Side-chain changes in an antibody Fv against steroid Delta-isomerase

The target was steroid Delta-isomerase: MSAQTPERLCTLFTECFGAGDLDALVALYEDQAVLLPQPGHMARGRVAIRASLAAFLAMKGSFRMSPPRVIQGDGIALLFADWTLDAVGPDGSSINLAGQTTDVARRQPDGRWLYAIDSPFGVAGIG

The starting Fv, numbered sequentially along each chain, was: VH: QVQLVQSGAEVKKPGSSVKVSCKASGGTFLVYPVSWVRQAPGQGLEYLGYILALLDIKRYNQKFKGRVTITADKSTSTAYMELSSLRSEDTAVYYCAREEVDLKTDEKKDYWGQGTMVTVSS VL: DVVMTQSPLSLPVTLGQPASISCRSSQSLLHSNGKTYLYWFQQRPGQSPRRLIYKVSERDSGVPDRFSGSGSGTDFTLKISRVEAEDVGVYYCMQHLNGRSTFGQGTKLEIK

Computed backbone of the complex, before any changes:
Amino acid sequence: MSAQTPERLCTLFTECFGAGDLDALVALYEDQAVLLPQPGHMARGRVAIRASLAAFLAMKGSFRMSPPRVIQGDGIALLFADWTLDAVGPDGSSINLAGQTTDVARRQPDGRWLYAIDSPFGVAGIG
Amino acid sequence: QVQLVQSGAEVKKPGSSVKVSCKASGGTFLVYPVSWVRQAPGQGLEYLGYILALLDIKRYNQKFKGRVTITADKSTSTAYMELSSLRSEDTAVYYCAREEVDLKTDEKKDYWGQGTMVTVSS
Amino acid sequence: DVVMTQSPLSLPVTLGQPASISCRSSQSLLHSNGKTYLYWFQQRPGQSPRRLIYKVSERDSGVPDRFSGSGSGTDFTLKISRVEAEDVGVYYCMQHLNGRSTFGQGTKLEIK
């Protein structure tokens, strides 16, 4: 399970999220990656990223992400995609998350691509 | 793992307000709903409302006719419950609570704060 | 508002014997999504409450299997197959449908 292109990284994320595979999701991130899981919050490193991803998976929602728009440089890429997460709240009410992610992916020495920065709410998430 | 620590006991006069805090550890506070429940001395449990801080979704028990306000500070992983226009009947222990889900087993477990005694006396 | 009515309000039980607590709602607790939002809580003396059962019959993690929930629509039951000394406390049912939640009055379980 490895991404040979930046685009493949987004596909793998969606597949691993749909499968509820937390270990596989965390493996898509660099060891020192940064995830901004909500405005004003930063999860740095795989331990913190794992905790944030576990919380999103715990919602048991339906996650969808568009094919990314990619700006690729040498060994580095900006990724933009629209996503939705539709879930049911604790009282049976609908919860509908949506955003436009802005991500940085980096090519590793072994040729696979990993997330270096994951900002699911894009500029709005920077606070 | 998850720990909810509430602010200390308060003594208030009728007509004033109280704001109780609930600080979560464990790094996932903002995705899980935080509920507020109170218990008057010798009485049963009474639900106040909840907040899902990530989405800023709030639900309140209408019995309180707009006297309760639930908020969260995302940067400190802290939820707050404020009750205004206090009366002697509001004397109670106030609890915060949330749940956690084990993703491998789908098992659920709730976590409760230690409770905050609020005494309203003239 | 949905009124939750428990019976009995006081339940003395001999150690090792079964116990049963009834909860009735003034309206159906069935959501259009097919799930029923009925919960059971335990409060031991001097402690914070603890959830035992969610959505009628599902046990929370760490809740012994001697606790079981059943029911549908407006009528629900919590059963304890063999009461142990640690089960002393007050038991509450709660509905949590569409953002409006109410508890029953509580049932005090005591060992006689």

All structures and binding outcomes here were computed predictions, and none was measured.

The first variant carried heavy-chain L54I, in CDR-H2, where the leucine had rested against target Q38 and F56. The change was predicted to strengthen binding, and the variant became the current lead. The isoleucine lay against target S52 instead, while heavy-chain V31 reached target A51 and the backbone of heavy-chain D56 hydrogen-bonded to target Q38. The benefit may have come from a resettling of the loops more than from isoleucine itself.

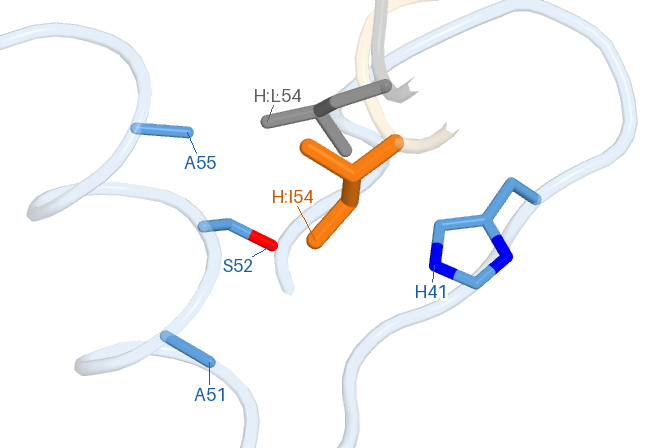
Heavy-chain L54I near target H41, A51, S52 and A55 (blue), with the old side chain gray, the new one orange and the old binder laid onto the new pose. The close-ups each come from a single predicted structure, whose polar contacts are dashed; some don't hold up in repeat predictions, and the text doesn't count them.

Next came heavy-chain R59L + heavy-chain L103F + light-chain Y37G. The arginine had skirted the target's D91 to I95 segment, the leucine had sat against target L22, A54, L57 and A58, and the tyrosine against target V88. The modelled complex seemed far more loosely bound, and the current lead stayed. No reliable pose emerged, so crowding by phenylalanine and loss of the tyrosine ring remained only possible explanations.

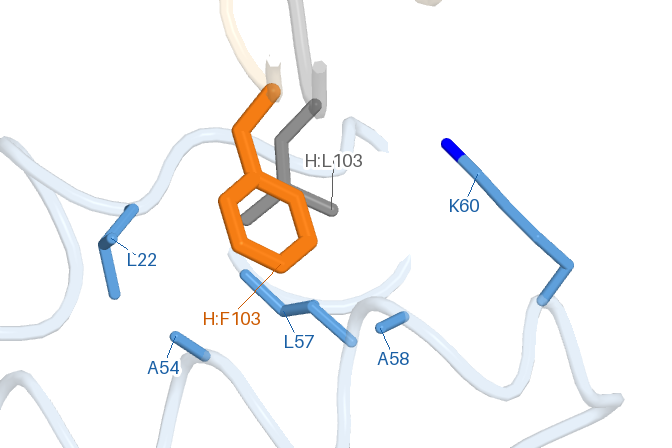
Heavy-chain L103F, laid onto the earlier design's pose, near target L22, A54, L57, A58 and K60.

Heavy-chain I54L + light-chain H31R replaced the isoleucine on target S52 and a CDR-L1 histidine that grazed target V88 and G92. The binder's predicted hold was essentially unchanged, and the pair was not kept. Leucine met target A51 and A55, and arginine lay against target G92 and hydrogen-bonded to its backbone. The two effects were presumably small or offsetting.

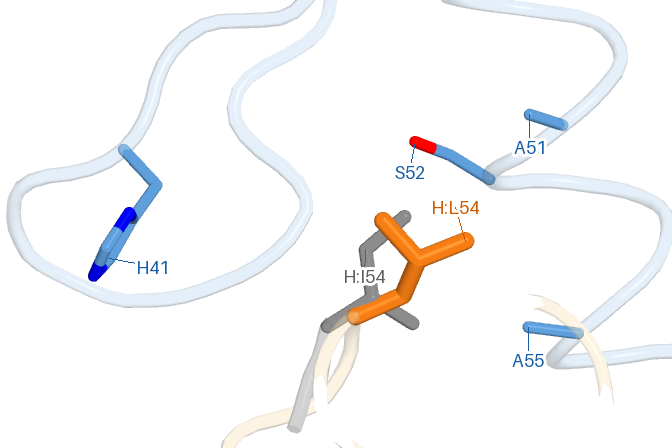
Heavy-chain I54L near target H41, A51, S52 and A55.

Heavy-chain D56G + light-chain H31R replaced the same histidine along with an aspartate whose backbone bonded to target Q38. This variant was expected to bind more tightly than the current lead, and took its place. Arginine again bonded to the backbone of target G92. Glycine only brushed target Q38, which now bonded to the backbones of heavy-chain A53 and I54, while a salt bridge from heavy-chain K104 to target D23 was lost. Glycine's flexibility may have let CDR-H2 present its backbone better, although neither change was tested alone.

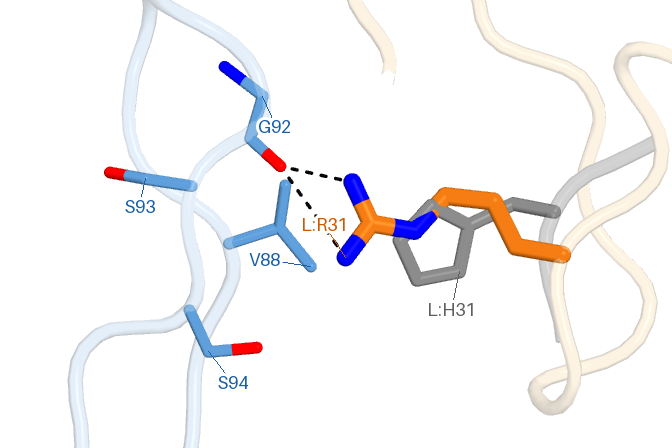
Light-chain H31R near target V88, G92, S93 and S94.

Heavy-chain E100D shortened a CDR-H3 acid that had no lasting contact with the target. Per the model, binding moved neither up nor down, and the glutamate stayed. Aspartate made no stable contact either, and it preserved the charge, which probably explained the tolerance.

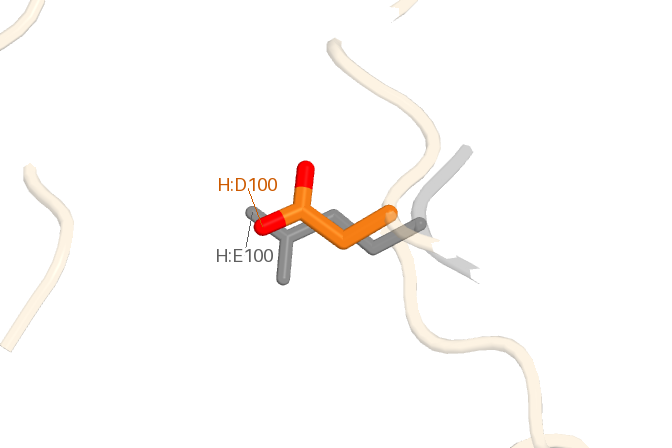
Heavy-chain E100D, with no target residue close enough to draw.

Heavy-chain I54L was then tried alone, where isoleucine touched target A51 and S52 and bonded through its backbone to target Q38. Predicted binding held, and the current lead was retained. Leucine kept that bond and lay against target A51 and A55. In this background either isomer seemed to serve, perhaps because both allowed the same backbone bond.

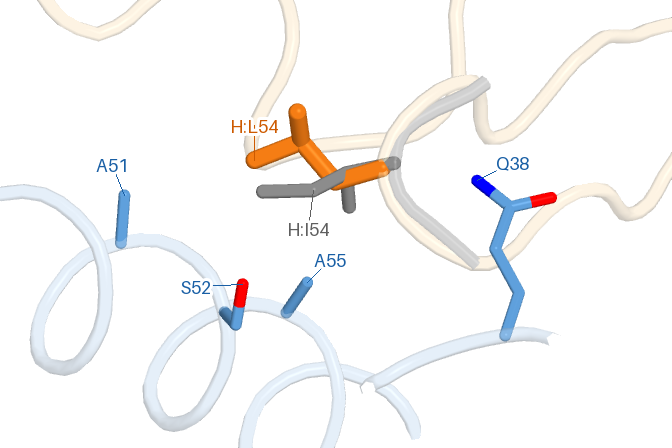
Heavy-chain I54L near target Q38, A51, S52 and A55.

Heavy-chain L55M + light-chain H96T altered a leucine seated on target A55 and F56, and a histidine that touched target D91 and G92 and bonded to the backbone of target P90. The pair was predicted to weaken binding and was dropped. Methionine kept only target F56, and threonine only target D91. A flexible chain may have fitted the helix less snugly, or the short threonine may have covered too little of the loop.

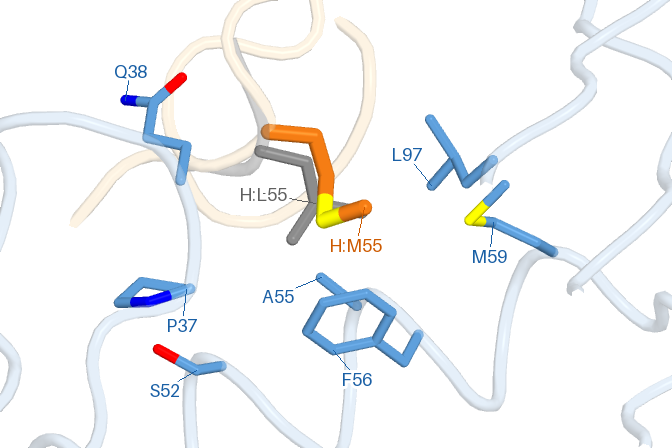
Heavy-chain L55M near target P37, Q38, S52, A55, F56, M59 and L97.

Light-chain E58D trimmed a CDR-L2 residue with no consistent target partner. The modelled complex seemed just as tightly bound, and the change was not adopted. Aspartate likewise found no partner, and a lost contact between heavy-chain L103 and target A54 apparently mattered little.

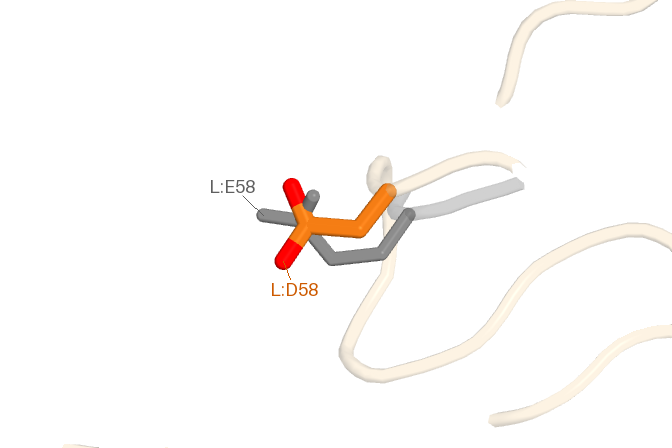
Light-chain E58D, with no target residue close enough to draw.

Heavy-chain G56Y + heavy-chain R59A replaced the glycine beside target Q38 and the arginine lying loosely along target D91, S93, S94 and I95. The predicted hold loosened, so the current lead stood. Tyrosine leaned on target H41 and hydrogen-bonded to it, and alanine only grazed target D91 and S93. The backbone bonds from heavy-chain A53 and I54 to target Q38 disappeared, suggesting a poor trade, although removing the arginine could also have contributed.

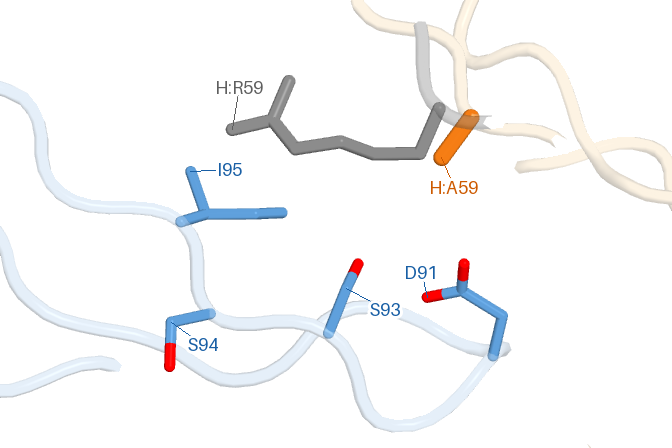
Heavy-chain R59A near target D91, S93, S94 and I95.

Heavy-chain I57L + light-chain H96Y changed an isoleucine on target I95 and L97 and the histidine bonded to the backbone of target P90. The variant was expected to bind about as well as the current lead and was set aside. Leucine kept only target L97. Tyrosine lost the bond but spread across target D91, G92 and S93, and heavy-chain Y50 gained a hydrogen bond to target S93. Gains and losses plausibly balanced.

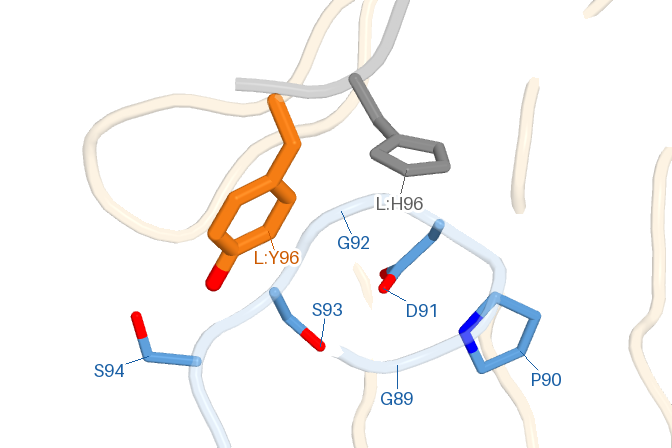
Light-chain H96Y near target G89, P90, D91, G92, S93 and S94.

In heavy-chain L103V + light-chain Y37H + light-chain R100S, the leucine had covered target A54, L57 and A58, the tyrosine had touched target V88, and the arginine had lacked a regular partner. Per the model, binding moved downward, and none of these changes was kept. Valine left the helix for target G20 and a backbone bond to target K60, histidine lost target V88, and serine scarcely reached target D91. Reduced hydrophobic contact was a likely cause.

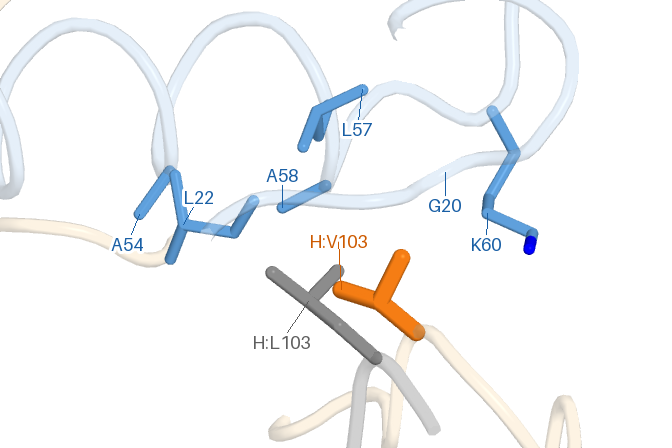
Heavy-chain L103V near target G20, L22, A54, L57, A58 and K60.

Heavy-chain S35T + heavy-chain L55G altered a serine at the edge of target P90 and the leucine on target A55 and F56. Predicted binding worsened greatly, and the variant was discarded. Threonine remained as marginal as serine, whereas glycine gave up the helix and only brushed target L97. Heavy-chain V31 also lost target A51 and A54. Removal of a hydrophobic anchor was the likelier explanation, though it was not isolated.

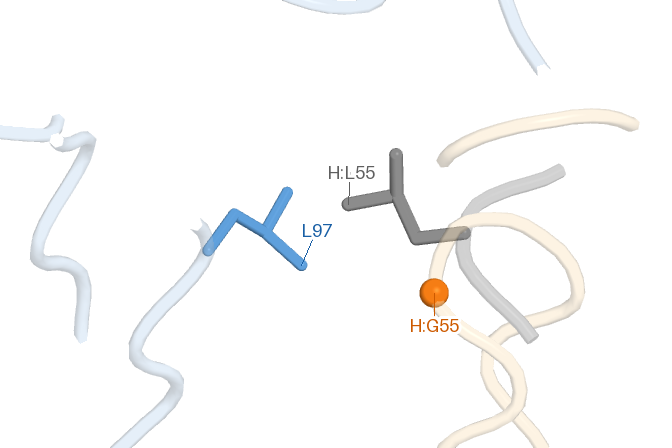
Heavy-chain L55G near target L97, with the old binder laid onto the new pose.

Light-chain G99N added a side chain where CDR-L3 passed lightly over target D91, G92 and S93. It was predicted to leave binding as it was and was not carried forward. Asparagine rested on target S93, a small polar contact that probably offered little over contact with water.

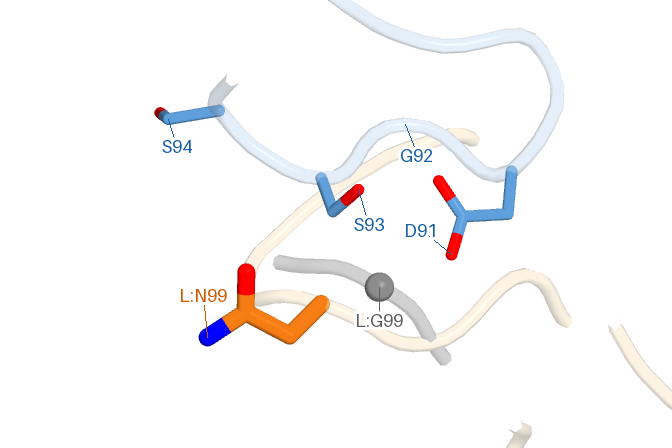
Light-chain G99N near target D91, G92, S93 and S94.

Light-chain N98R changed the neighbouring residue, which only skimmed target G92. The modelled complex seemed about as tightly bound, and the current lead remained. Arginine made the same faint contact, so its added length and charge apparently went unused.

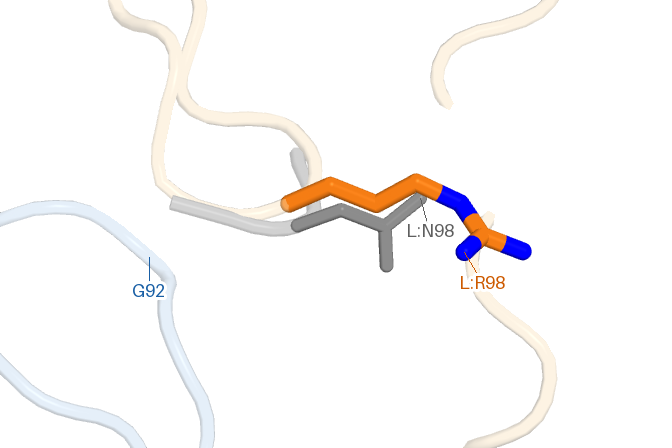
Light-chain N98R near target G92.

Heavy-chain L30G + heavy-chain I54L + light-chain D60Y came next. Of the old residues only the isoleucine had steadily engaged the target, at Q38, A51 and S52. The predicted hold tightened greatly, and this variant became the current lead. The new leucine kept target A51 and the backbone bond to target Q38, glycine grazed target A55, and tyrosine made no lasting contact. Elsewhere, heavy-chain Y50 gained target G89 and I95 and a hydrogen bond to target S93. Since heavy-chain I54L alone had been neutral, the gain probably required at least one of the other changes, but their own contacts did not explain it.

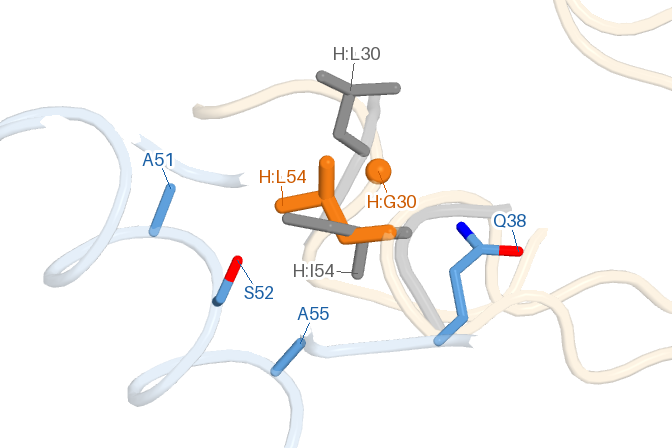
Heavy-chain I54L and L30G near target Q38, A51, S52 and A55.

In heavy-chain V31D + light-chain Y39R + light-chain S101D, the valine had sat among target A51, A54 and A55. The tyrosine had covered target D91 and G92, bonding to the latter's backbone, and the serine had just reached target D91. The variant was expected to bind less tightly than the current lead and was rejected. The heavy-chain aspartate and the arginine hardly met the target, while the light-chain aspartate pressed against target D91. A charge facing alanines, a lost ring and repulsion between acids could each have contributed.

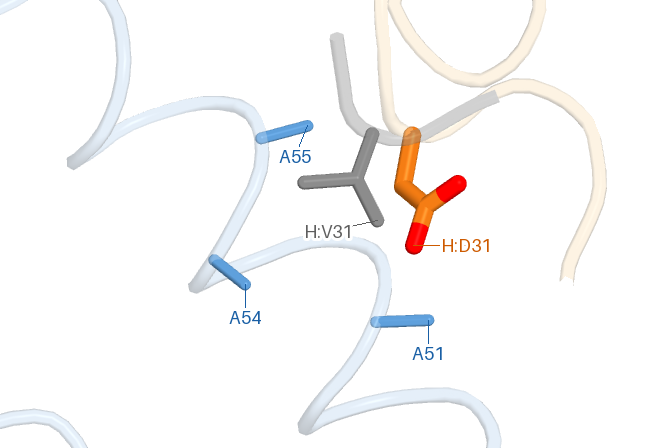
Heavy-chain V31D near target A51, A54 and A55.

Heavy-chain S35Y + heavy-chain L52M + heavy-chain G56T replaced a serine near target P90, a leucine on target M59 and the glycine beside target Q38. Per the model, binding moved downward, and the current lead was kept. Tyrosine reached target P90, methionine touched target M59, P90 and I95, and threonine grazed target Q38 and H41. However, heavy-chain Y50 lost target I95, heavy-chain I57 lost target M59, and heavy-chain A53 lost its bond to target Q38. The new side chains may have gained contacts by displacing better-placed neighbours.

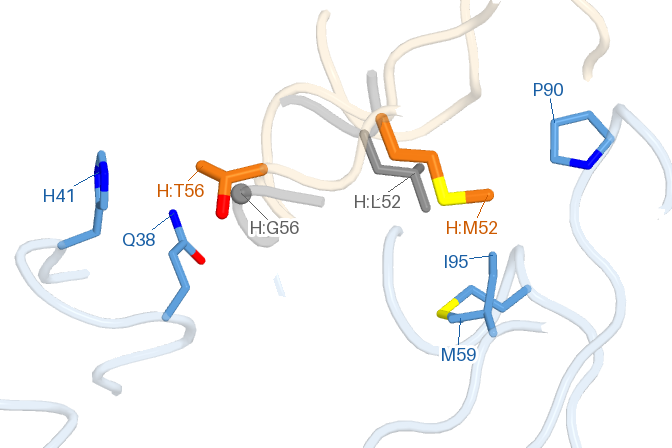
Heavy-chain L52M and G56T near target Q38, H41, M59, P90 and I95.

The best design overall was predicted to bind far better than the start, from which it differed by heavy-chain L30G + heavy-chain D56G + light-chain H31R + light-chain D60Y: VH: QVQLVQSGAEVKKPGSSVKVSCKASGGTFGVYPVSWVRQAPGQGLEYLGYILALLGIKRYNQKFKGRVTITADKSTSTAYMELSSLRSEDTAVYYCAREEVDLKTDEKKDYWGQGTMVTVSS VL: DVVMTQSPLSLPVTLGQPASISCRSSQSLLRSNGKTYLYWFQQRPGQSPRRLIYKVSERYSGVPDRFSGSGSGTDFTLKISRVEAEDVGVYYCMQHLNGRSTFGQGTKLEIK

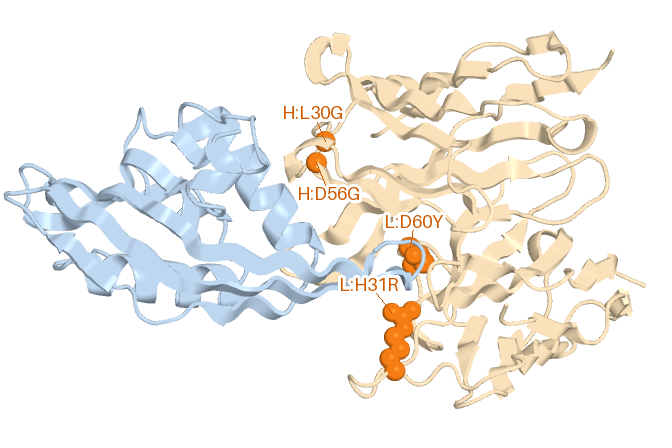
The final complex, with the target pale blue, the binder pale orange and the side chains that differ from the start as orange spheres.

Against the target helix from A51 to M59, the predictions favored hydrophobic side chains: a compact valine at heavy-chain 31, leucines at heavy-chain 52, 55 and 103, and leucine or isoleucine at heavy-chain 54 and 57. They favored glycine at heavy-chain 56, with the nearby backbone bonded to target Q38. In the confidently modelled final interface, heavy-chain D106 also formed a salt bridge with target K60.

Along target V88 to I95, the predictions favored aromatic rings and hydrogen-bond donors, supplied by heavy-chain Y50 and R59 and light-chain R31, Y37, Y39 and H96. The changes to avoid, all inferred from combined variants, were shrinking or reshaping heavy-chain L55 and L103, stripping light-chain tyrosines, adding bulk at heavy-chain 56, and placing acids against the target's helix alanines or its D91.